# Reshaping an antibody against a FimD/PapC C-terminal domain

The surface this antibody Fv covers is made of strands and their adjoining loops, with exposed leucines and valines lying among charged side chains. It belongs to a FimD/PapC C-terminal domain-containing protein from an unclassified Pseudomonas.

Target sequence: MPRRGAVVKASFAASRSEKALLNVRLKDGKQPPFGTPITNEKGASAGVVGQAGQVLLSVGEGKVYQMKWGEKAEQSCRIELDVSKALLVDGYRVADAVCK

Starting antibody: VH: QVQLVQSGGEVKKPGASVKVSCKASGYTFTDYTISWVRQAPGQGLEWMGWIDSSDGETNYEQKFQGRVTMTTDTSTGTAYMELRSLTSDDTAVYYCARLDLELYNGKPTITMGVWGQGTTVTVSS VL: DIQLTQSPDSLAVSLGERATINCKSSQSLFDKYLGLNRLAWYQQKPGQPPKLLIYWASVLASGVPDRFSGSGSGTDFTLTISSLQAEDVAVYYCQQADDLSFTFGGGTKVDIK

Modelled complex:
Amino acid sequence: MPRRGAVVKASFAASRSEKALLNVRLKDGKQPPFGTPITNEKGASAGVVGQAGQVLLSVGEGKVYQMKWGEKAEQSCRIELDVSKALLVDGYRVADAVCK
Amino acid sequence: QVQLVQSGGEVKKPGASVKVSCKASGYTFTDYTISWVRQAPGQGLEWMGWIDSSDGETNYEQKFQGRVTMTTDTSTGTAYMELRSLTSDDTAVYYCARLDLELYNGKPTITMGVWGQGTTVTVSS
Amino acid sequence: DIQLTQSPDSLAVSLGERATINCKSSQSLFDKYLGLNRLAWYQQKPGQPPKLLIYWASVLASGVPDRFSGSGSGTDFTLTISSLQAEDVAVYYCQQADDLSFTFGGGTKVDIK
Repeated sequence: MPRRGAVVKASFAASRSEKALLNVRLKDGKQPPFGTPITNEKGASAGVVGQAGQVLLSVGEGKVYQMKWGEKAEQSCRIELDVSKALLVDGYRVADAVCK
Repeated sequence: QVQLVQSGGEVKKPGASVKVSCKASGYTFTDYTISWVRQAPGQGLEWMGWIDSSDGETNYEQKFQGRVTMTTDTSTGTAYMELRSLTSDDTAVYYCARLDLELYNGKPTITMGVWGQGTTVTVSS
Repeated sequence: DIQLTQSPDSLAVSLGERATINCKSSQSLFDKYLGLNRLAWYQQKPGQPPKLLIYWASVLASGVPDRFSGSGSGTDFTLTISSLQAEDVAVYYCQQADDLSFTFGGGTKVDIK
């Protein structure tokens, strides 16, 4: 059980080329809600918010990702991620992100 | 077991080039970034740059721009650092280091966790 | 361009006594979104490559004895060895990473008095 903050590797047959390990914060500095789904520009699932704002993200060609945890406008935001500007470690592109 | 083993020491004349190798074992070479750090005698650590082993992208410290080239050979799991136009100021121990991930309460940070043993380069006339 | 200035350049401490090493950054290393400081400490014993001691300014790396501790925030940081042992004779470096670049402090040499 990966409960000690260790990186949990997952393999998806459709998208194995790039993965990002993010720590995500909202604009006000608070953590996004645990369990918030993250979708890519096509609306497909790209990840889920874990403990402490950690996200393991399946990275595609687009740079924009959507988080939504309610129906109000302030319960959604966007992440812009350029993986070419994230260092490669243990097979992940490691970065921090602010969801705005 | 994760290990970085560097090539042996070298003696060079001013104006020459040196190419240091760093052979990785015990992990997937193309999953990591390799950093190069040097240390002149009696001096501190000086970061030179890094190379992404998956695609060959590099980032060099401004001081070394134009004089350094970092490369990899993914078939052998080896990183290389070449320093050109050597002067006596380039006499140093050269280290390769693998970037590692440290997690604290789900918050990742990058450190230099695995180091080679160092390669002494002496530049003298 | 972030500069790290360590002080003192060297110190001698009796066995079992406290050693204190300072690192000052030219820019804040505090990440306001994470609530953590982007600073690491490395130990380099004579004739050896550096070894990671502390990350996030205060978190001990695996296998590091608890006599080592890190503190500070923003621009001012401290490495403390609460009870110096013979194997702690080394040079200690602070290090930061910013915008894909790395910077080391100048080092602090610790010897036994």

Heavy-chain residues carry the prefix H:, light-chain residues L:, and target residues none. Numbering runs sequentially along each chain rather than following an antibody scheme. All structures and binding changes here come from computation, not from laboratory measurement.

At the start, the heavy chain covers the stretch from L87 to V94 and reaches across to L21 and N23, while the light chain meets R25, D96 and V98. Each round makes replacements in the template, the best design so far, and is compared with it.

## Round 1: H:E57R and H:L103S

The predicted effect of H:E57R with H:L103S is favorable for binding. In CDR-H2, the glutamate has no lasting target contact, whereas the longer arginine reaches S84 and hydrogen-bonds to its backbone, despite the positive R93 nearby. In CDR-H3, the serine gives up the leucine's contact with G5, and H:P108 loses V94.

The new hydrogen bond is a plausible source of the gain, but neither replacement is tested alone. Both enter the template.

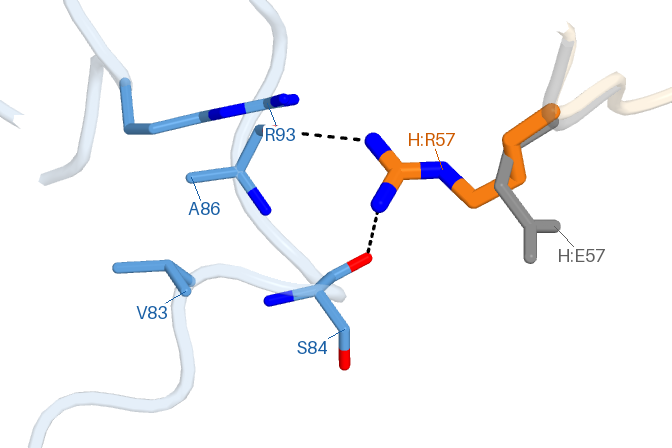
H:E57R beside V83, S84, A86 and R93, with the old side chain in gray, the new one in orange and target residues in blue. Dashes in these pictures mark polar contacts in a single prediction; the discussion ignores those that don't recur across predictions.

## Round 2: H:D100E

If H:D100E is made, the antibody is expected to bind about equally well. This CDR-H3 aspartate only grazes V89, as does the glutamate. Lengthening the acid finds no new partner, and the template keeps H:D100.

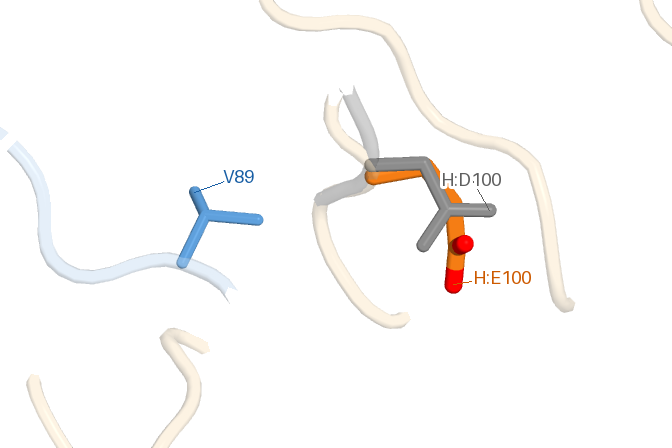
H:D100E next to V89.

## Round 3: H:P108F

With H:P108F, the antibody likely ranks above the template as a binder. The CDR-H3 proline rests against L21 and N23. Phenylalanine keeps these, extends to L22, Q54 and V94, and hydrogen-bonds to N23 through its backbone.

The large ring probably covers this partly hydrophobic patch more fully. Replacing proline also supplies a backbone NH, which proline lacks. H:F108 joins the template.

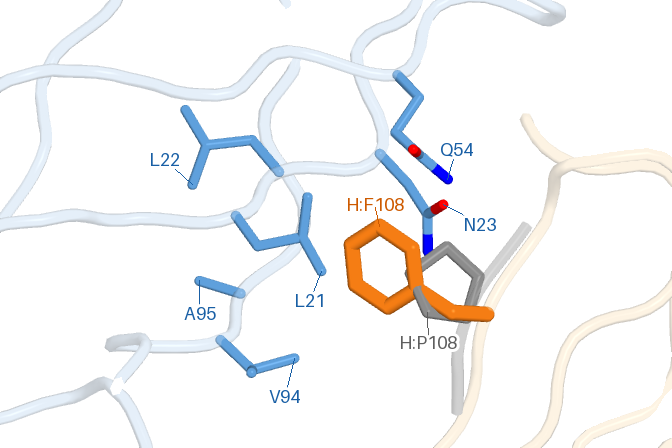
H:P108F among L21, L22, N23, Q54 and V94.

## Round 4: H:D52P

Modelled binding suffers greatly with H:D52P. The CDR-H2 aspartate lies against L88 and forms a salt bridge with R93; proline retains only the L88 contact. The hydrogen bonds from H:S54 to R93 and from H:R57 to S84 also disappear, suggesting that proline disturbs the loop as well as removing a useful charge. H:D52 stays.

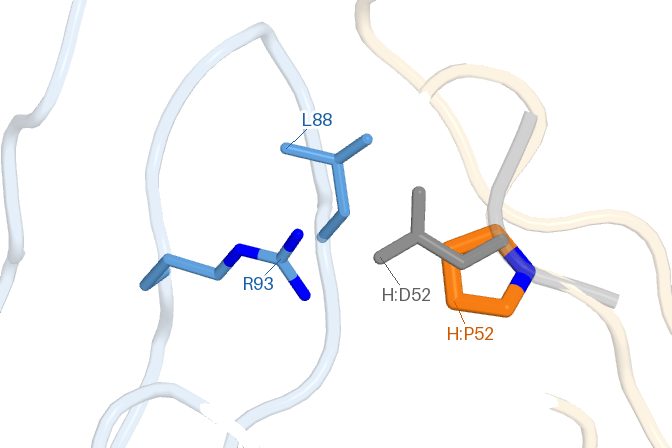
H:D52P beside L88 and R93.

## Round 5: H:D100T

H:D100T is worth a look because it leaves predicted binding about where it is. Threonine, like aspartate, merely brushes V89. The negative charge seems to contribute little here, and the template is unchanged.

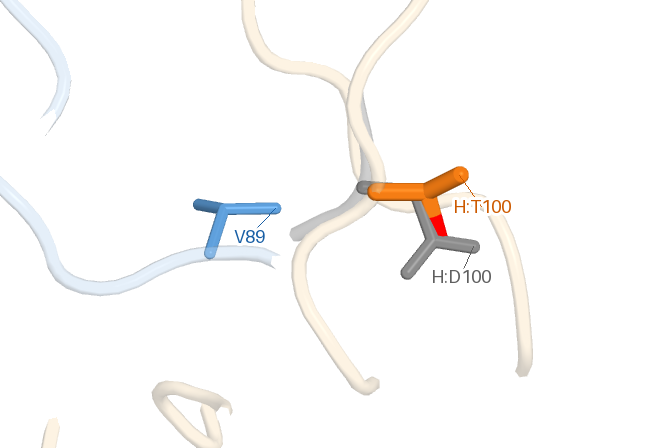
H:D100T next to V89.

## Round 6: H:L99I and L:Y33R

In the modelled complex, the variant with H:L99I and L:Y33R binds far less favorably than the template. The CDR-H3 isoleucine meets L87 as leucine does. In CDR-L1, tyrosine lies against R25, G29 and V98, with a backbone hydrogen bond to R25. Arginine still touches R25 but loses the rest, instead hydrogen-bonding to N23 and the backbones of V24 and A52.

Meanwhile, H:I110 loses L87 and V89, and H:D31 comes close to the like-charged D90. The new hydrogen bonds apparently cannot make up for disrupted hydrophobic packing, though either replacement could be responsible. Neither is kept.

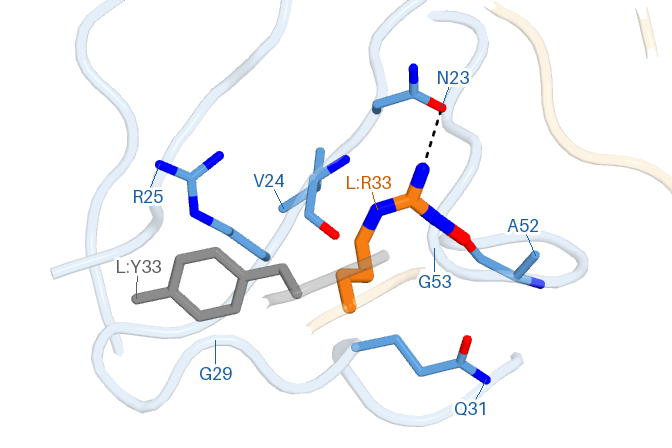
L:Y33R near N23, V24, R25, G29 and A52, with the old binder laid onto the new pose.

## Round 7: H:D52S

The computed effect of H:D52S is unfavorable for binding. Serine only skims L88 and R93 and cannot form the aspartate's salt bridge. A new one between H:D31 and R16 does not offset the change. Both substitutes at this position lose the pairing with R93, which argues for the acid, and the template retains it.

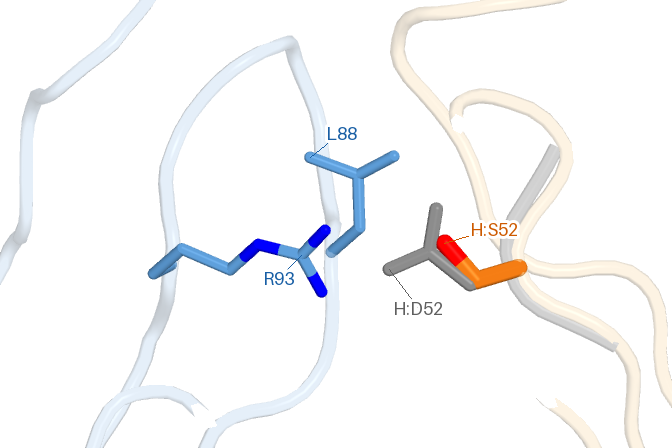
H:D52S beside L88 and R93.

## Round 8: H:F108Y and L:Y33W

If H:F108Y and L:Y33W are made, the antibody is predicted to bind worse. Tyrosine at H:108 adds a hydrogen bond to Q54 but loses L22 and V94, and the backbone of H:G106 lets go of Q54. Tryptophan at L:33 preserves the old contacts and adds K27.

The added hydroxyl may trade one bond for another at the expense of packing, but its effect cannot be separated from the tryptophan's. Both are dropped.

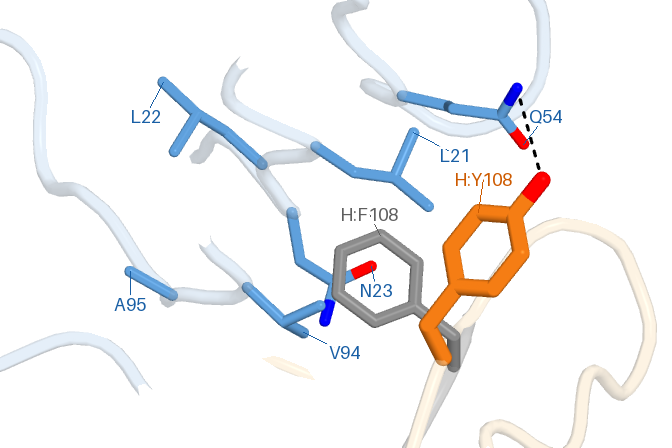
H:F108Y among L21, L22, N23, Q54 and V94.

## Round 9: H:Y32F

With H:Y32F, the antibody likely ranks alongside the template. The CDR-H1 ring still sits against V89 and D90, but its hydrogen bond to D90 leaves with the hydroxyl. That bond seems to be worth little, perhaps because water can satisfy the aspartate instead. H:Y32 remains.

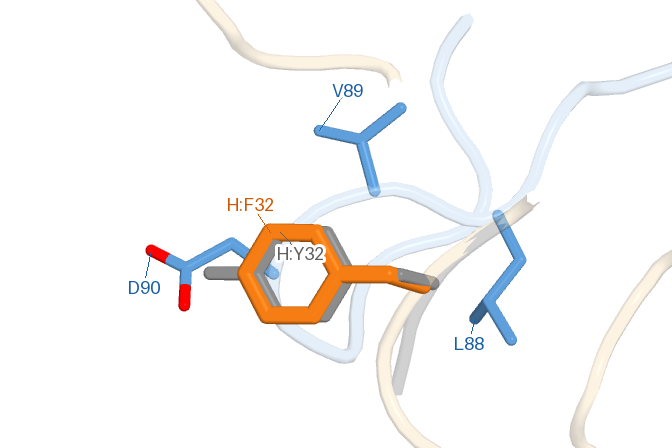
H:Y32F against L88, V89 and D90.

## Round 10: H:D31A

H:D31A does little to help or hurt modelled binding. This CDR-H1 residue hydrogen-bonds to D90 and G91 from backbone to backbone, which alanine can do too. Losing some packing against G91 appears harmless. The template stays as it is.

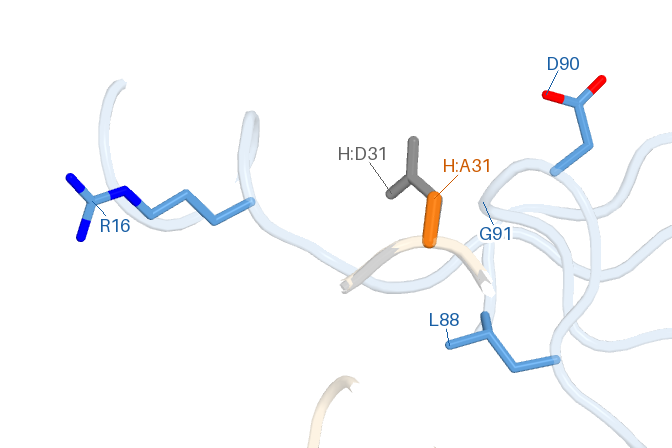
H:D31A near R16, D90 and G91.

## Round 11: H:K107I

H:K107I merits a look because it improves predicted binding. The CDR-H3 lysine places a positive charge close to R25. Isoleucine is uncharged and makes only glancing contact with N23, R25 and A52, so the gain probably comes from relieving repulsion more than from new packing. H:I107 enters the template.

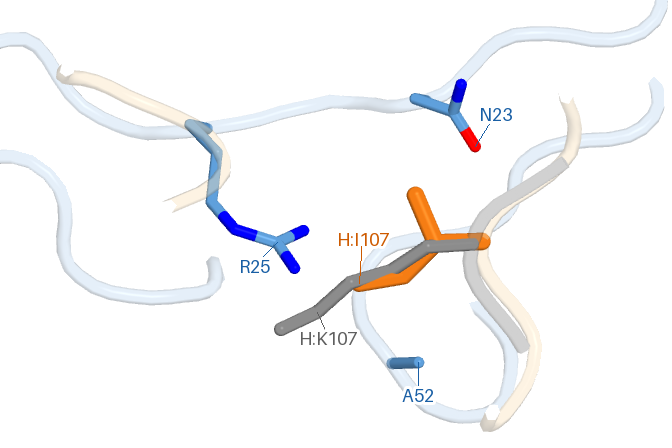
H:K107I near N23, R25 and A52.

## Round 12: L:Y33A

In the computed complex, the L:Y33A variant binds less favorably than the template. Here the tyrosine spans R25, K27 and V98 and makes its backbone hydrogen bond to R25. Alanine keeps only some packing against R25. The broad ring seems to supply coverage that a methyl group cannot, so L:Y33 stays.

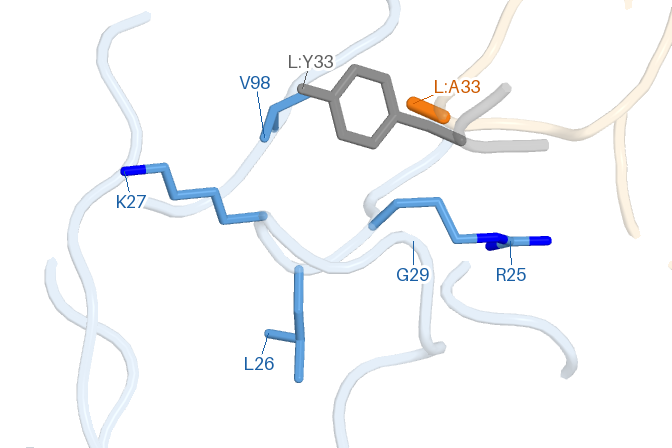
L:Y33A beside R25, K27 and V98.

## Round 13: H:S54F and L:L34D

The predicted effect of H:S54F with L:L34D is unfavorable for binding. In CDR-H2, phenylalanine exchanges the serine's hydrogen bond to R93 for contact with R16. In CDR-L1, leucine nestles against N23 and R25, while aspartate hardly reaches R25 and forms no salt bridge with it. Either loss could explain the result, and neither replacement is carried forward.

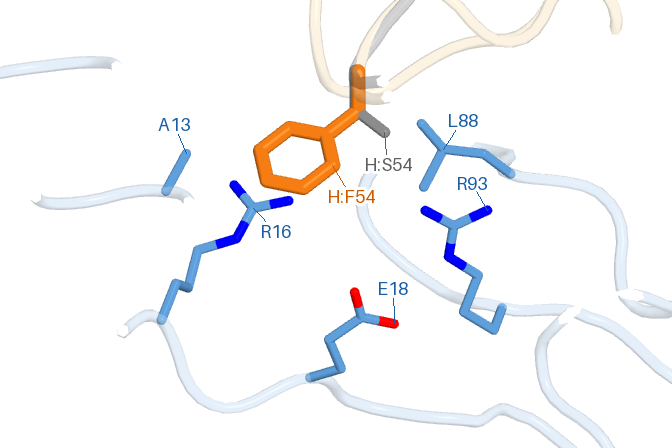
H:S54F near R16, L88 and R93, with the old binder laid onto the new pose.

## Round 14: H:T33V

If H:T33V is made, the antibody is expected to bind far worse. The CDR-H1 threonine hydrogen-bonds to the L88 backbone through both its own backbone and its hydroxyl. Valine is similar in shape and touches L88, but keeps only the backbone bond. H:G106 also loses its bond to Q54, and H:D31 approaches the like-charged D90.

Unlike the hydroxyl of H:Y32, this one seems crucial, perhaps because it satisfies a target backbone group shielded from water. H:T33 is retained.

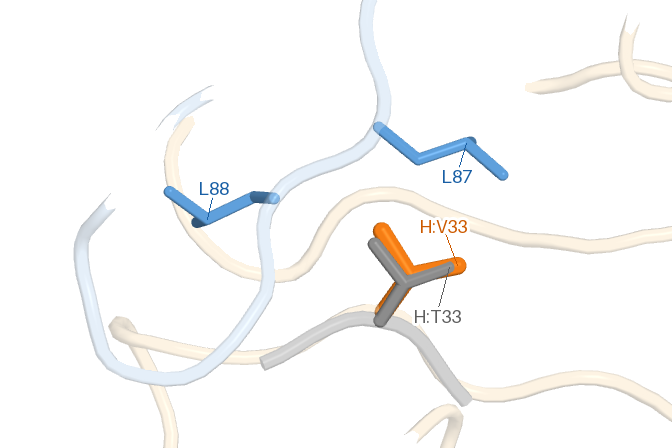
H:T33V beside L87 and L88.

## Round 15: H:D100V and L:R38M

With H:D100V and L:R38M, the antibody likely ranks below the template as a binder. Valine grazes V89 like the other residues tried at H:100. In CDR-L1, methionine loses the arginine's salt bridge to D96 and finds no stable partner. CDR-H3 contacts also shift, with H:L101 leaving V89 and V94 for D90.

Given the earlier tolerance at H:100, the lost salt bridge is the likelier cause, although the pair leaves this unproven. Both are set aside.

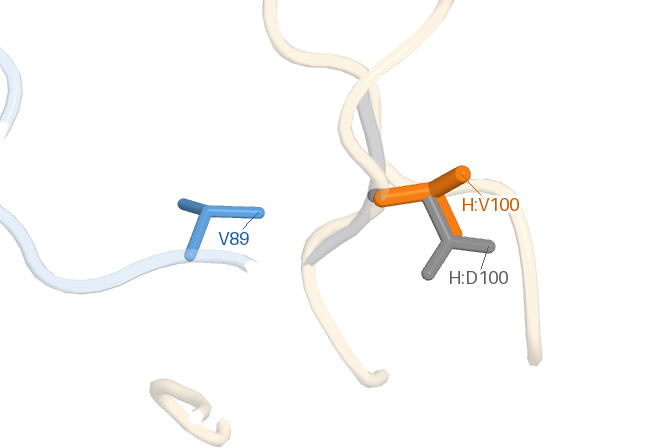
H:D100V next to V89, with the old binder laid onto the new pose.

## The final design

The best design is the template from round 11, carrying H:E57R, H:L103S, H:P108F and H:K107I. It is predicted to bind far better than the starting antibody, and its interface is modelled with confidence.

Final antibody: VH: QVQLVQSGGEVKKPGASVKVSCKASGYTFTDYTISWVRQAPGQGLEWMGWIDSSDGRTNYEQKFQGRVTMTTDTSTGTAYMELRSLTSDDTAVYYCARLDLESYNGIFTITMGVWGQGTTVTVSS VL: DIQLTQSPDSLAVSLGERATINCKSSQSLFDKYLGLNRLAWYQQKPGQPPKLLIYWASVLASGVPDRFSGSGSGTDFTLTISSLQAEDVAVYYCQQADDLSFTFGGGTKVDIK

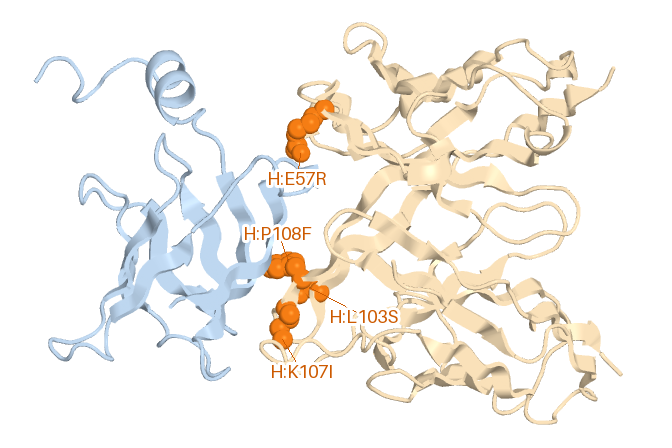
The whole final complex, with the target in pale blue, the binder in pale orange and side chains that differ from the start as orange spheres.

## What this target wants from a binder

The predictions favor hydrophobic cover for the target's strands: H:F108 against L21 and Q54, and H:W50, H:L99, H:L101 and H:I110 over L87, V89 and V94. They also favor a broad ring at L:33, across R25, K27 and V98.

Polar groups appear most useful in precise places, notably the H:T33 hydroxyl at the L88 backbone and the H:D52 acid at R93. Evidence from paired replacements, which is less certain, supports arginine at H:57 for the S84 loop, serine at H:54 for R93, leucine at L:34 for N23 and R25, and arginine at L:38 for D96.

H:31 and H:100 tolerate the single replacements tried, and H:32 can spare its hydroxyl. The predictions argue against a positive charge at H:107 beside R25, against proline at H:52, and against trading established packing for extra hydrogen bonds.